# Mutating a minibinder against a PqqD family protein

The target, a PqqD family protein from Muribaculaceae: MKLKANLKLRKVGRNYMLVDVSDADANITDVYTLNETAAFVWNAAADHGVHAETLASLVCEEYDVSNDIALSDIKSILQTWRLSGLIVD

The starting binder, 66 residues long: RRSYKNANQSSFLAAVAEVADEIKENASASVQAALERVKNGEPISKAGERELKKFLKKLVLEPESQ

This is the structural model for those sequences.
């Protein structure tokens, strides 16, 4: 599993917006809006790979959360991203 | 360590409302009207939401000035 290529993540206010740069035509697009924690996980996955245990460890280093809770939340957001086509094989 | 909030997708319209005044100067009249409604918590059409998404995509893809 890996992140879909050609996506750009940019901070917009307190949130982050994720868009596909390969679709240069601005006629139709989805804009995915991530909270700060989701953006941290996205960037960590880009740097370290889509591995739930690795991402949970990185979240625990950055945030005041237990590994069990972080792992559960990460598995949930990764599933959401896979169903949305943001994570591919 | 930072305070934890679970990783989630957040509301597009709520995020746009936060920055509506900052981004509307570069928008068409129809997009400015949609931004004003979103800022005020007023409903917009699906067509209006689509136009906002097109505008935000362009904004996200713009080169940084530096």
């Amino acid at each position: 599993m890996k992140l879909k290529a050609n996506l750009k993540l940019r901070k917009v206010g307190r949130n982050y917006m994720l868009v596909d740069v390969s679709d240069a035509d601005a006629n139709i697009t989805d804009v995915y809006t991530l909270n700060e924690t989701a953006a941290f996980v996205w960037n960590a996955a880009a740097d370290h790979g889509v591995h739930a245990e690795t991402l949970a460890s990185l979240v625990c280093e950055e945030y005041d959360v237990s590994n069990d809770i972080a792992l559960s939340d990460i598995k949930s957001i990764l599933q959401t991203w896979r169903l949305s086509g943001l994570i591919v094989d | 360590r930072r305070s934890y909030k679970n990783a989630n997708q957040s509301s597009f319209l709520a995020a746009v409302a936060e920055v509506a005044d900052e981004i509307k100067e570069n928008a068409s009249a129809s997009v400015q009207a949609a931004l004003e409604r979103v800022k005020n918590g007023e409903p917009i059409s699906k067509a209006g939401e689509r136009e906002l998404k097109k505008f935000l995509k362009k904004l996200v893809l713009e080169p940084e000035s530096q």

The site had two parts. The binder's N-terminal loop ran past target Asn35 and over a largely helical surface that included Thr37, Asp73 and Ile77. Binder helices 1 and 3 lay against the target's strands and adjoining loops, around Arg10, Arg14, Met17 and Val19.

All structures and binding outcomes here were predicted by computer, not measured. Each design added mutations to the baseline, the best binder up to that point. Because mutations came in pairs, explanations involving either one alone are inferences.

## The N-terminal loop and helix 3

Mutating tyrosine 4 to leucine and alanine 7 to glutamate made the modelled interaction much weaker. Tyr4 had nestled among target Thr37, Val59, Tyr63 and Val65 and hydrogen-bonded to Asp73, while Ala7 had sat against target Thr37, Ala38 and Ile77. Neither replacement held a lasting contact, and the binder shifted.

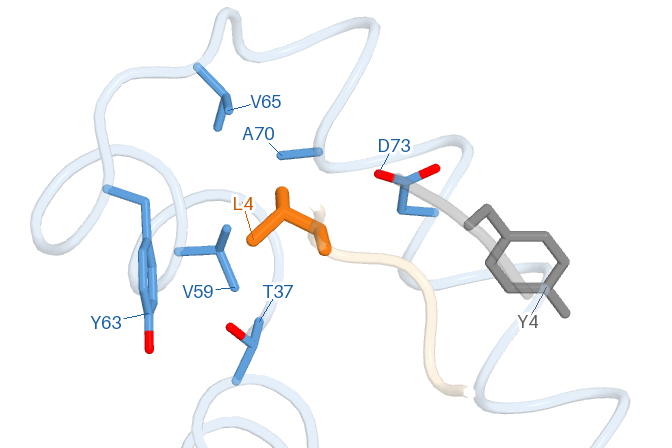
Tyrosine 4 (gray) to leucine (orange) near target Thr37, Tyr63 and Asp73 (blue), with the old binder overlaid on the new pose. In every panel, a dashed line is a polar contact in that particular model; the discussion ignores those that don't recur across predictions.

The design with arginine 50 to threonine and leucine 61 to threonine underperformed badly in silico. Position 50 only grazed the target either way. Leu61 had covered target Lys8, Val19 and Val21, but the shorter, more polar threonine reached only Val21, probably sacrificing hydrophobic burial.

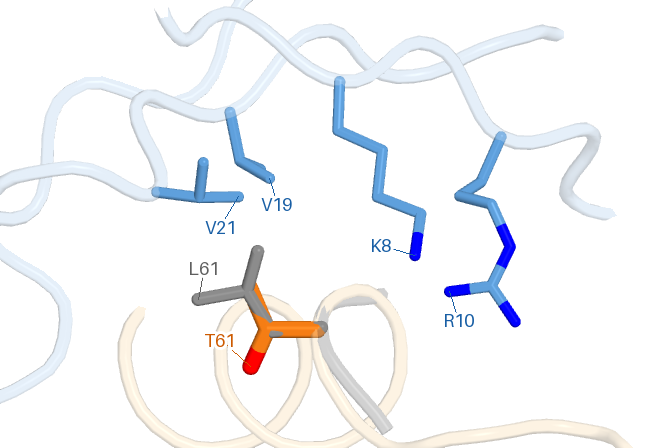
Leucine 61 to threonine, beside target Lys8, Val19 and Val21.

Asparagine 8 to histidine with lysine 53 to arginine was superior by the score and became the baseline. His8 kept the backbone hydrogen bonds to target Asn35, while its ring lay against that residue and added another. Binder position 53 exchanged packing against target Val31 for a hydrogen bond to its backbone. Either mutation could have supplied the gain.

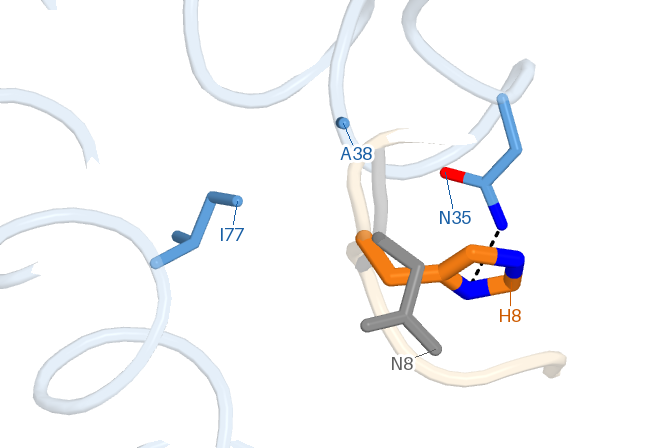
Asparagine 8 to histidine, beside target Asn35, Ala38 and Ile77.

## Around target Arg14 and Asn35

Tyrosine 4 to phenylalanine with glutamate 18 to lysine was predicted to be very damaging. Phe4 kept the ring's packing but lacked the hydroxyl that had bonded to target Asp73. Glu18 had formed a salt bridge and a hydrogen bond with target Arg14, whereas the positively charged lysine merely brushed target Asn15.

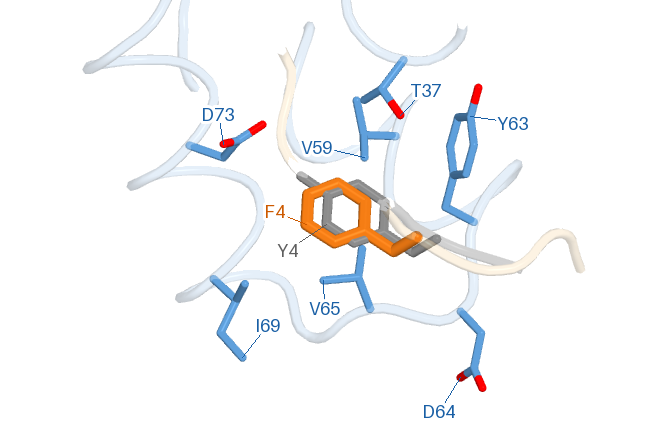
Tyrosine 4 to phenylalanine, among target Thr37, Tyr63, Val65 and Asp73.

Serine 10 to proline with proline 63 to serine outperformed the baseline in silico and replaced it. Pro10 gave up hydrogen bonds to target Asn15 and Thr33 to rest along Thr33, Leu34 and Asn35, and its ring may have stiffened the loop. Ser63 hydrogen-bonded to target Arg10, which proline had only skimmed, although the backbone of binder Val60 and Glu62 released that arginine. Binder Gln9 also gained a hydrogen bond to target Trp81.

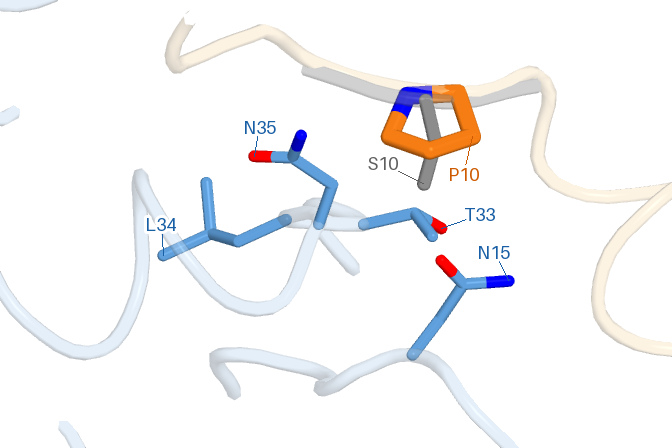
Serine 10 to proline, beside target Asn15, Thr33, Leu34 and Asn35.

With histidine 8 to tyrosine and glutamate 18 to arginine, the design was far inferior by the score. Tyr8 still leaned on target Asn35 but lost histidine's side-chain hydrogen bond. Arg18 put a positive charge beside target Arg14, presumably turning attraction into repulsion.

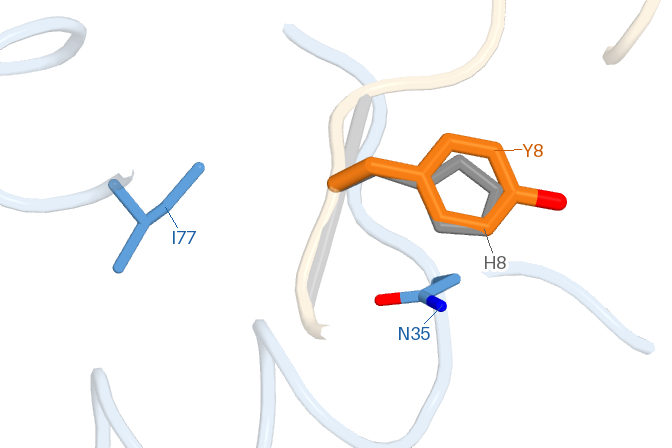
Histidine 8 to tyrosine, near target Asn35 and Ile77.

Asparagine 6 to proline with glutamine 9 to methionine was predicted to be tolerated, about level with the baseline, and was not carried forward. Pro6 preserved the backbone hydrogen bond to target Asn35 and added contact with Asp73. Met9 lay against target Tyr32 and Leu34 but lost the bond to Trp81, so gains and losses may have cancelled.

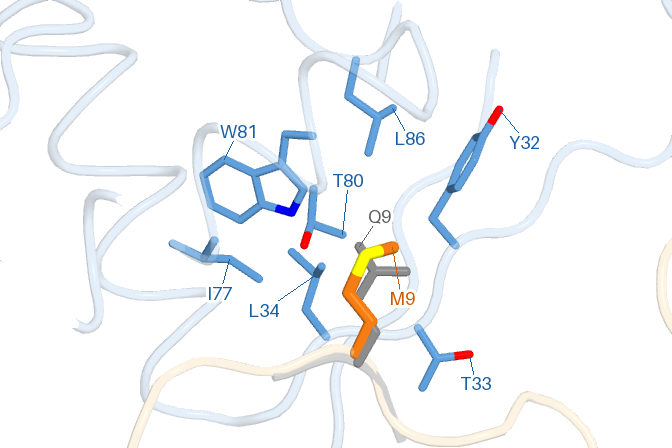
Glutamine 9 to methionine, near target Tyr32, Leu34 and Trp81.

After mutating glutamate 18 to serine and valine 60 to aspartate, the modelled interaction got much weaker. Ser18 let go of target Arg14. Asp60 formed a salt bridge with target Arg10 but lost valine's nonpolar contact with target Val19. The new ion pair apparently could not repay these losses.

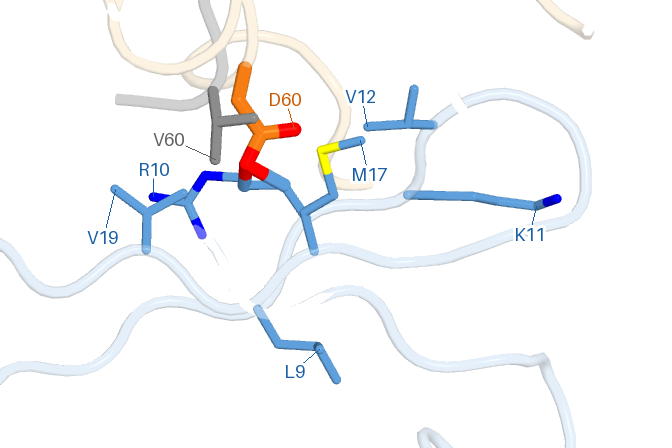
Valine 60 to aspartate, near target Arg10, Met17 and Val19.

## Around target Thr37, Tyr63 and Val31

Alanine 7 to histidine with phenylalanine 12 to tryptophan underperformed heavily in silico. His7 lost alanine's close fit, and neighbouring binder His8 lost much of its hold on target Asn35. Trp12 only grazed target Met17 and Val31, where phenylalanine had been well seated. Both replacements may have been too bulky.

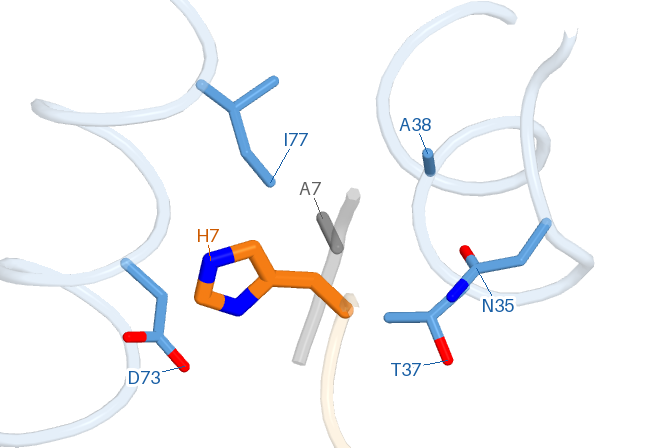
Alanine 7 to histidine, near target Asn35, Thr37, Ala38 and Ile77.

Tyrosine 4 to valine with lysine 54 to aspartate proved far inferior by the score. Position 54 had no stable contact before or after. Val4 retained only target Val65, and binder Arg1 lost contacts too, suggesting that the tyrosine had anchored the start of the chain.

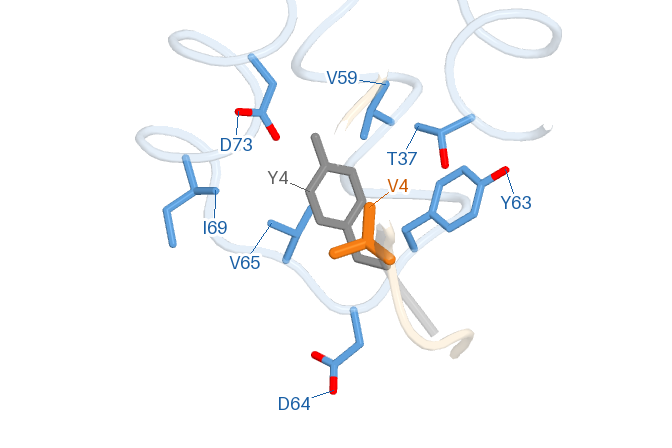
Tyrosine 4 to valine, among target Thr37, Tyr63, Val65 and Asp73.

Phenylalanine 12 to tryptophan, now with arginine 50 to tyrosine, was predicted to be highly damaging. Trp12 again failed to settle on target Met17, and binder Arg53 lost its hydrogen bond to target Val31. Tyr50 added only glancing contact with target Ile28 and Thr29. This strengthened the suspicion that tryptophan fitted poorly.

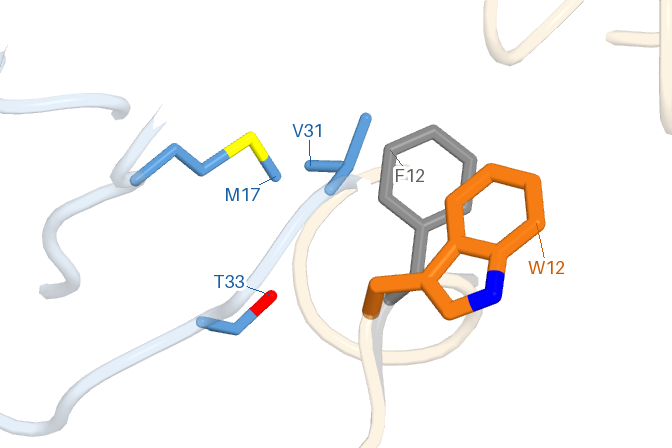
Phenylalanine 12 to tryptophan, beside target Met17, Val31 and Thr33.

Arginine 2 to glutamate with arginine 53 to serine weakened the modelled interaction. Glu2 kept its backbone hydrogen bonds, but the charge reversal removed salt bridges to target Glu36 and Glu62, and the hydrogen bond to Tyr63 also went. Ser53 touched target Thr29 instead of bonding to Val31.

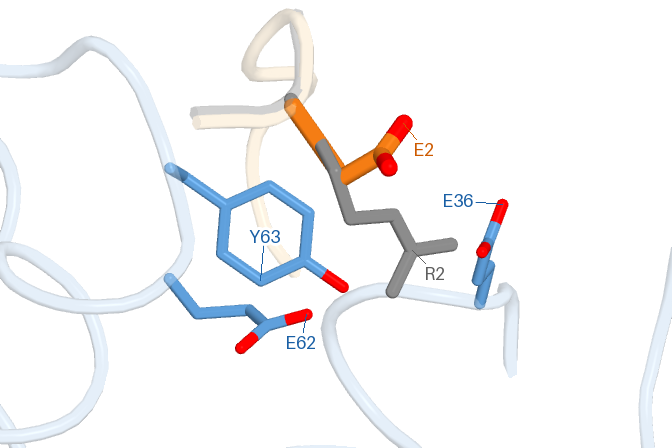
Arginine 2 to glutamate, near target Glu36, Glu62 and Tyr63.

## The target's strands and the patch at Ile77

The design with valine 19 to leucine and leucine 56 to tyrosine underperformed in silico. Binder Leu19 still met target Val12, and Tyr56 kept target Met17 while also reaching Val12. Binder Glu18 lost its hydrogen bond to the backbone of target Arg14, but otherwise the contacts offered little explanation.

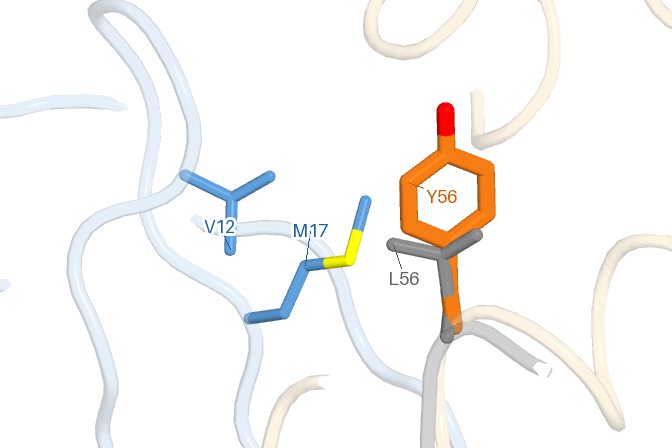
Leucine 56 to tyrosine, beside target Val12 and Met17.

Histidine 8 to lysine with valine 60 to alanine was markedly inferior by the score. Lys8 held target Asn35 through its backbone alone. Ala60 gained a backbone hydrogen bond to target Arg10 but no longer reached target Val19. Each mutation thus removed side-chain packing.

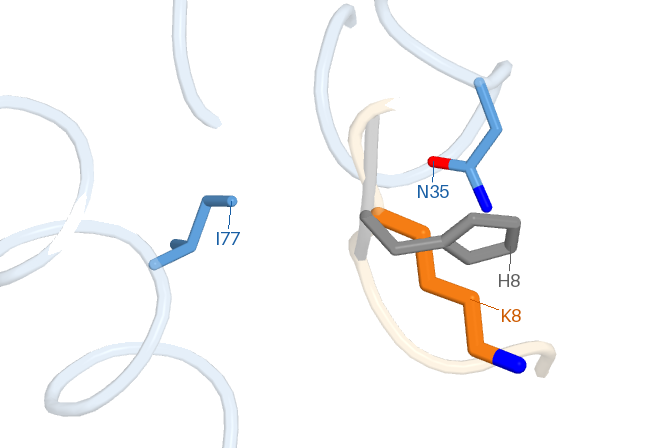
Histidine 8 to lysine, near target Asn35 and Ile77.

Mutating arginine 1 to tyrosine and alanine 7 to leucine left the modelled interaction far weaker. Arg1 had lain along target residues 61 to 64, forming a salt bridge with Asp64, and tyrosine kept almost none of this. Leu7 reached additional target residues, Val41, Asp73 and Ile74, but binder Tyr4 stopped packing against Asp73.

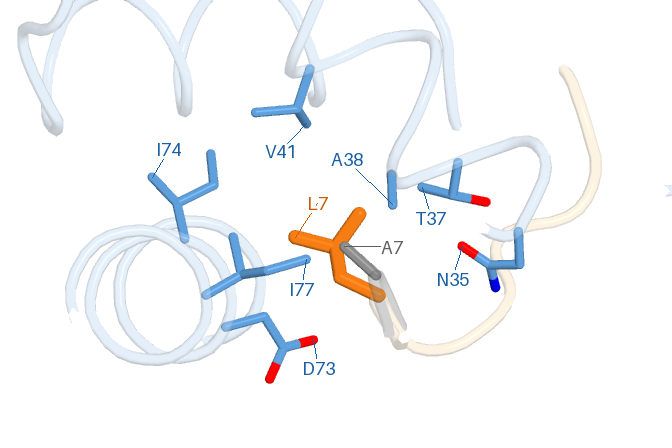
Alanine 7 to leucine, among target Thr37, Val41, Asp73 and Ile77.

Valine 16 to serine with leucine 56 to asparagine was predicted to be severely damaging, and the binder could not be placed reliably. Leu56 had rested on target Met17, with Val16 at its fringe. Polar replacements may have disrupted this nonpolar patch or the binder's own fold.

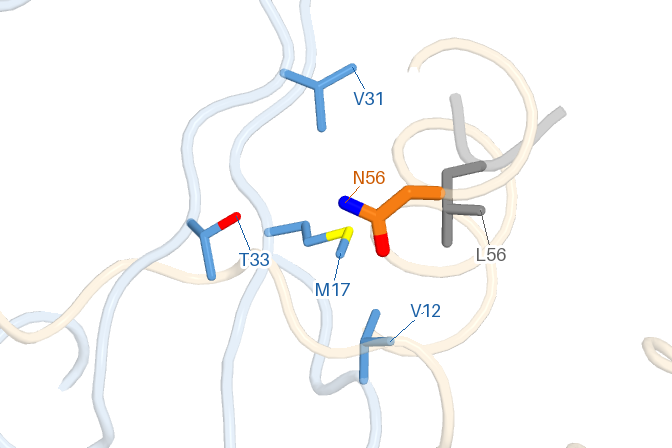
Leucine 56 to asparagine near target Val12, Met17 and Val31, with the variant overlaid on the earlier design's pose.

Alanine 7 to leucine, this time with glutamine 66 to aspartate, greatly underperformed in silico. Asp66 met target Lys8, where glutamine had made no lasting contact. Leu7 again spread across more of the target while binder Tyr4 lost its packing against target Asp73. With binder Arg1 unchanged, crowding by leucine became the likelier shared cause.

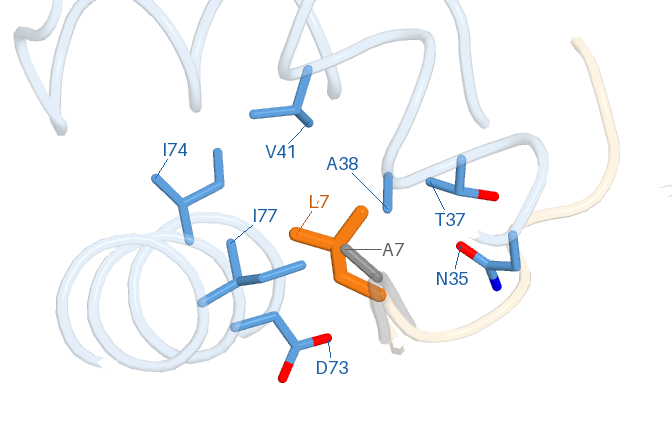
Alanine 7 to leucine, beside target Ala38, Asp73, Ile74 and Ile77.

Valine 60 to methionine with leucine 61 to tyrosine was inferior by the score. Met60 kept valine's contacts and added target Met17. Tyr61, however, retained only target Val21, losing Val19 and a backbone hydrogen bond to Lys8, perhaps because its ring could not sit as leucine had.

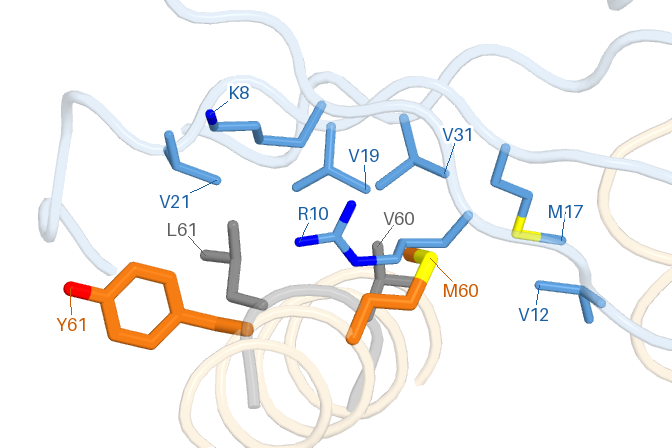
Valine 60 to methionine and leucine 61 to tyrosine, near target Arg10, Met17, Val19 and Val21.

## The whole interface

The best design combined asparagine 8 to histidine, serine 10 to proline, lysine 53 to arginine and proline 63 to serine. It outperformed the starting binder in silico, and its interface was predicted with confidence.

Its sequence: RRSYKNAHQPSFLAAVAEVADEIKENASASVQAALERVKNGEPISKAGERELRKFLKKLVLESESQ

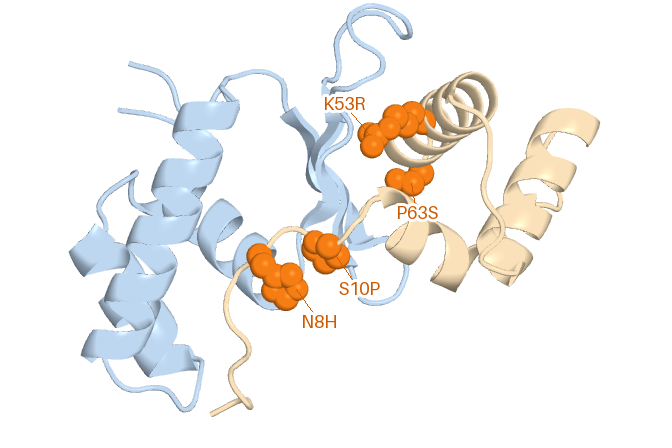
The final complex, with the target pale blue, the binder pale orange and the mutated side chains as orange spheres.

In the binder's N-terminal loop, the predictions favored arginines at positions 1 and 2 facing the target's acidic residues, a tyrosine at 4 supplying both ring and hydroxyl, and a small alanine at 7. Histidine at 8 and proline at 10 suited the stretch around target Asn35, though they shared their gains with the hydrogen-bond donors Arg53 and Ser63, respectively.

Across the target's strands, the predictions favored the binder's nonpolar Phe12 and Leu56 against target Met17, and its Val60 and Leu61 against target Val19, with a glutamate at binder position 18 to pair with target Arg14.

The predictions disfavored designs that reversed the paired charges, enlarged position 7 or 12, or put polar or smaller residues at the nonpolar contacts. Extra contacts were no guarantee: larger side chains at 7, 56 and 60 touched more of the target, yet those designs lost existing interactions and underperformed in silico.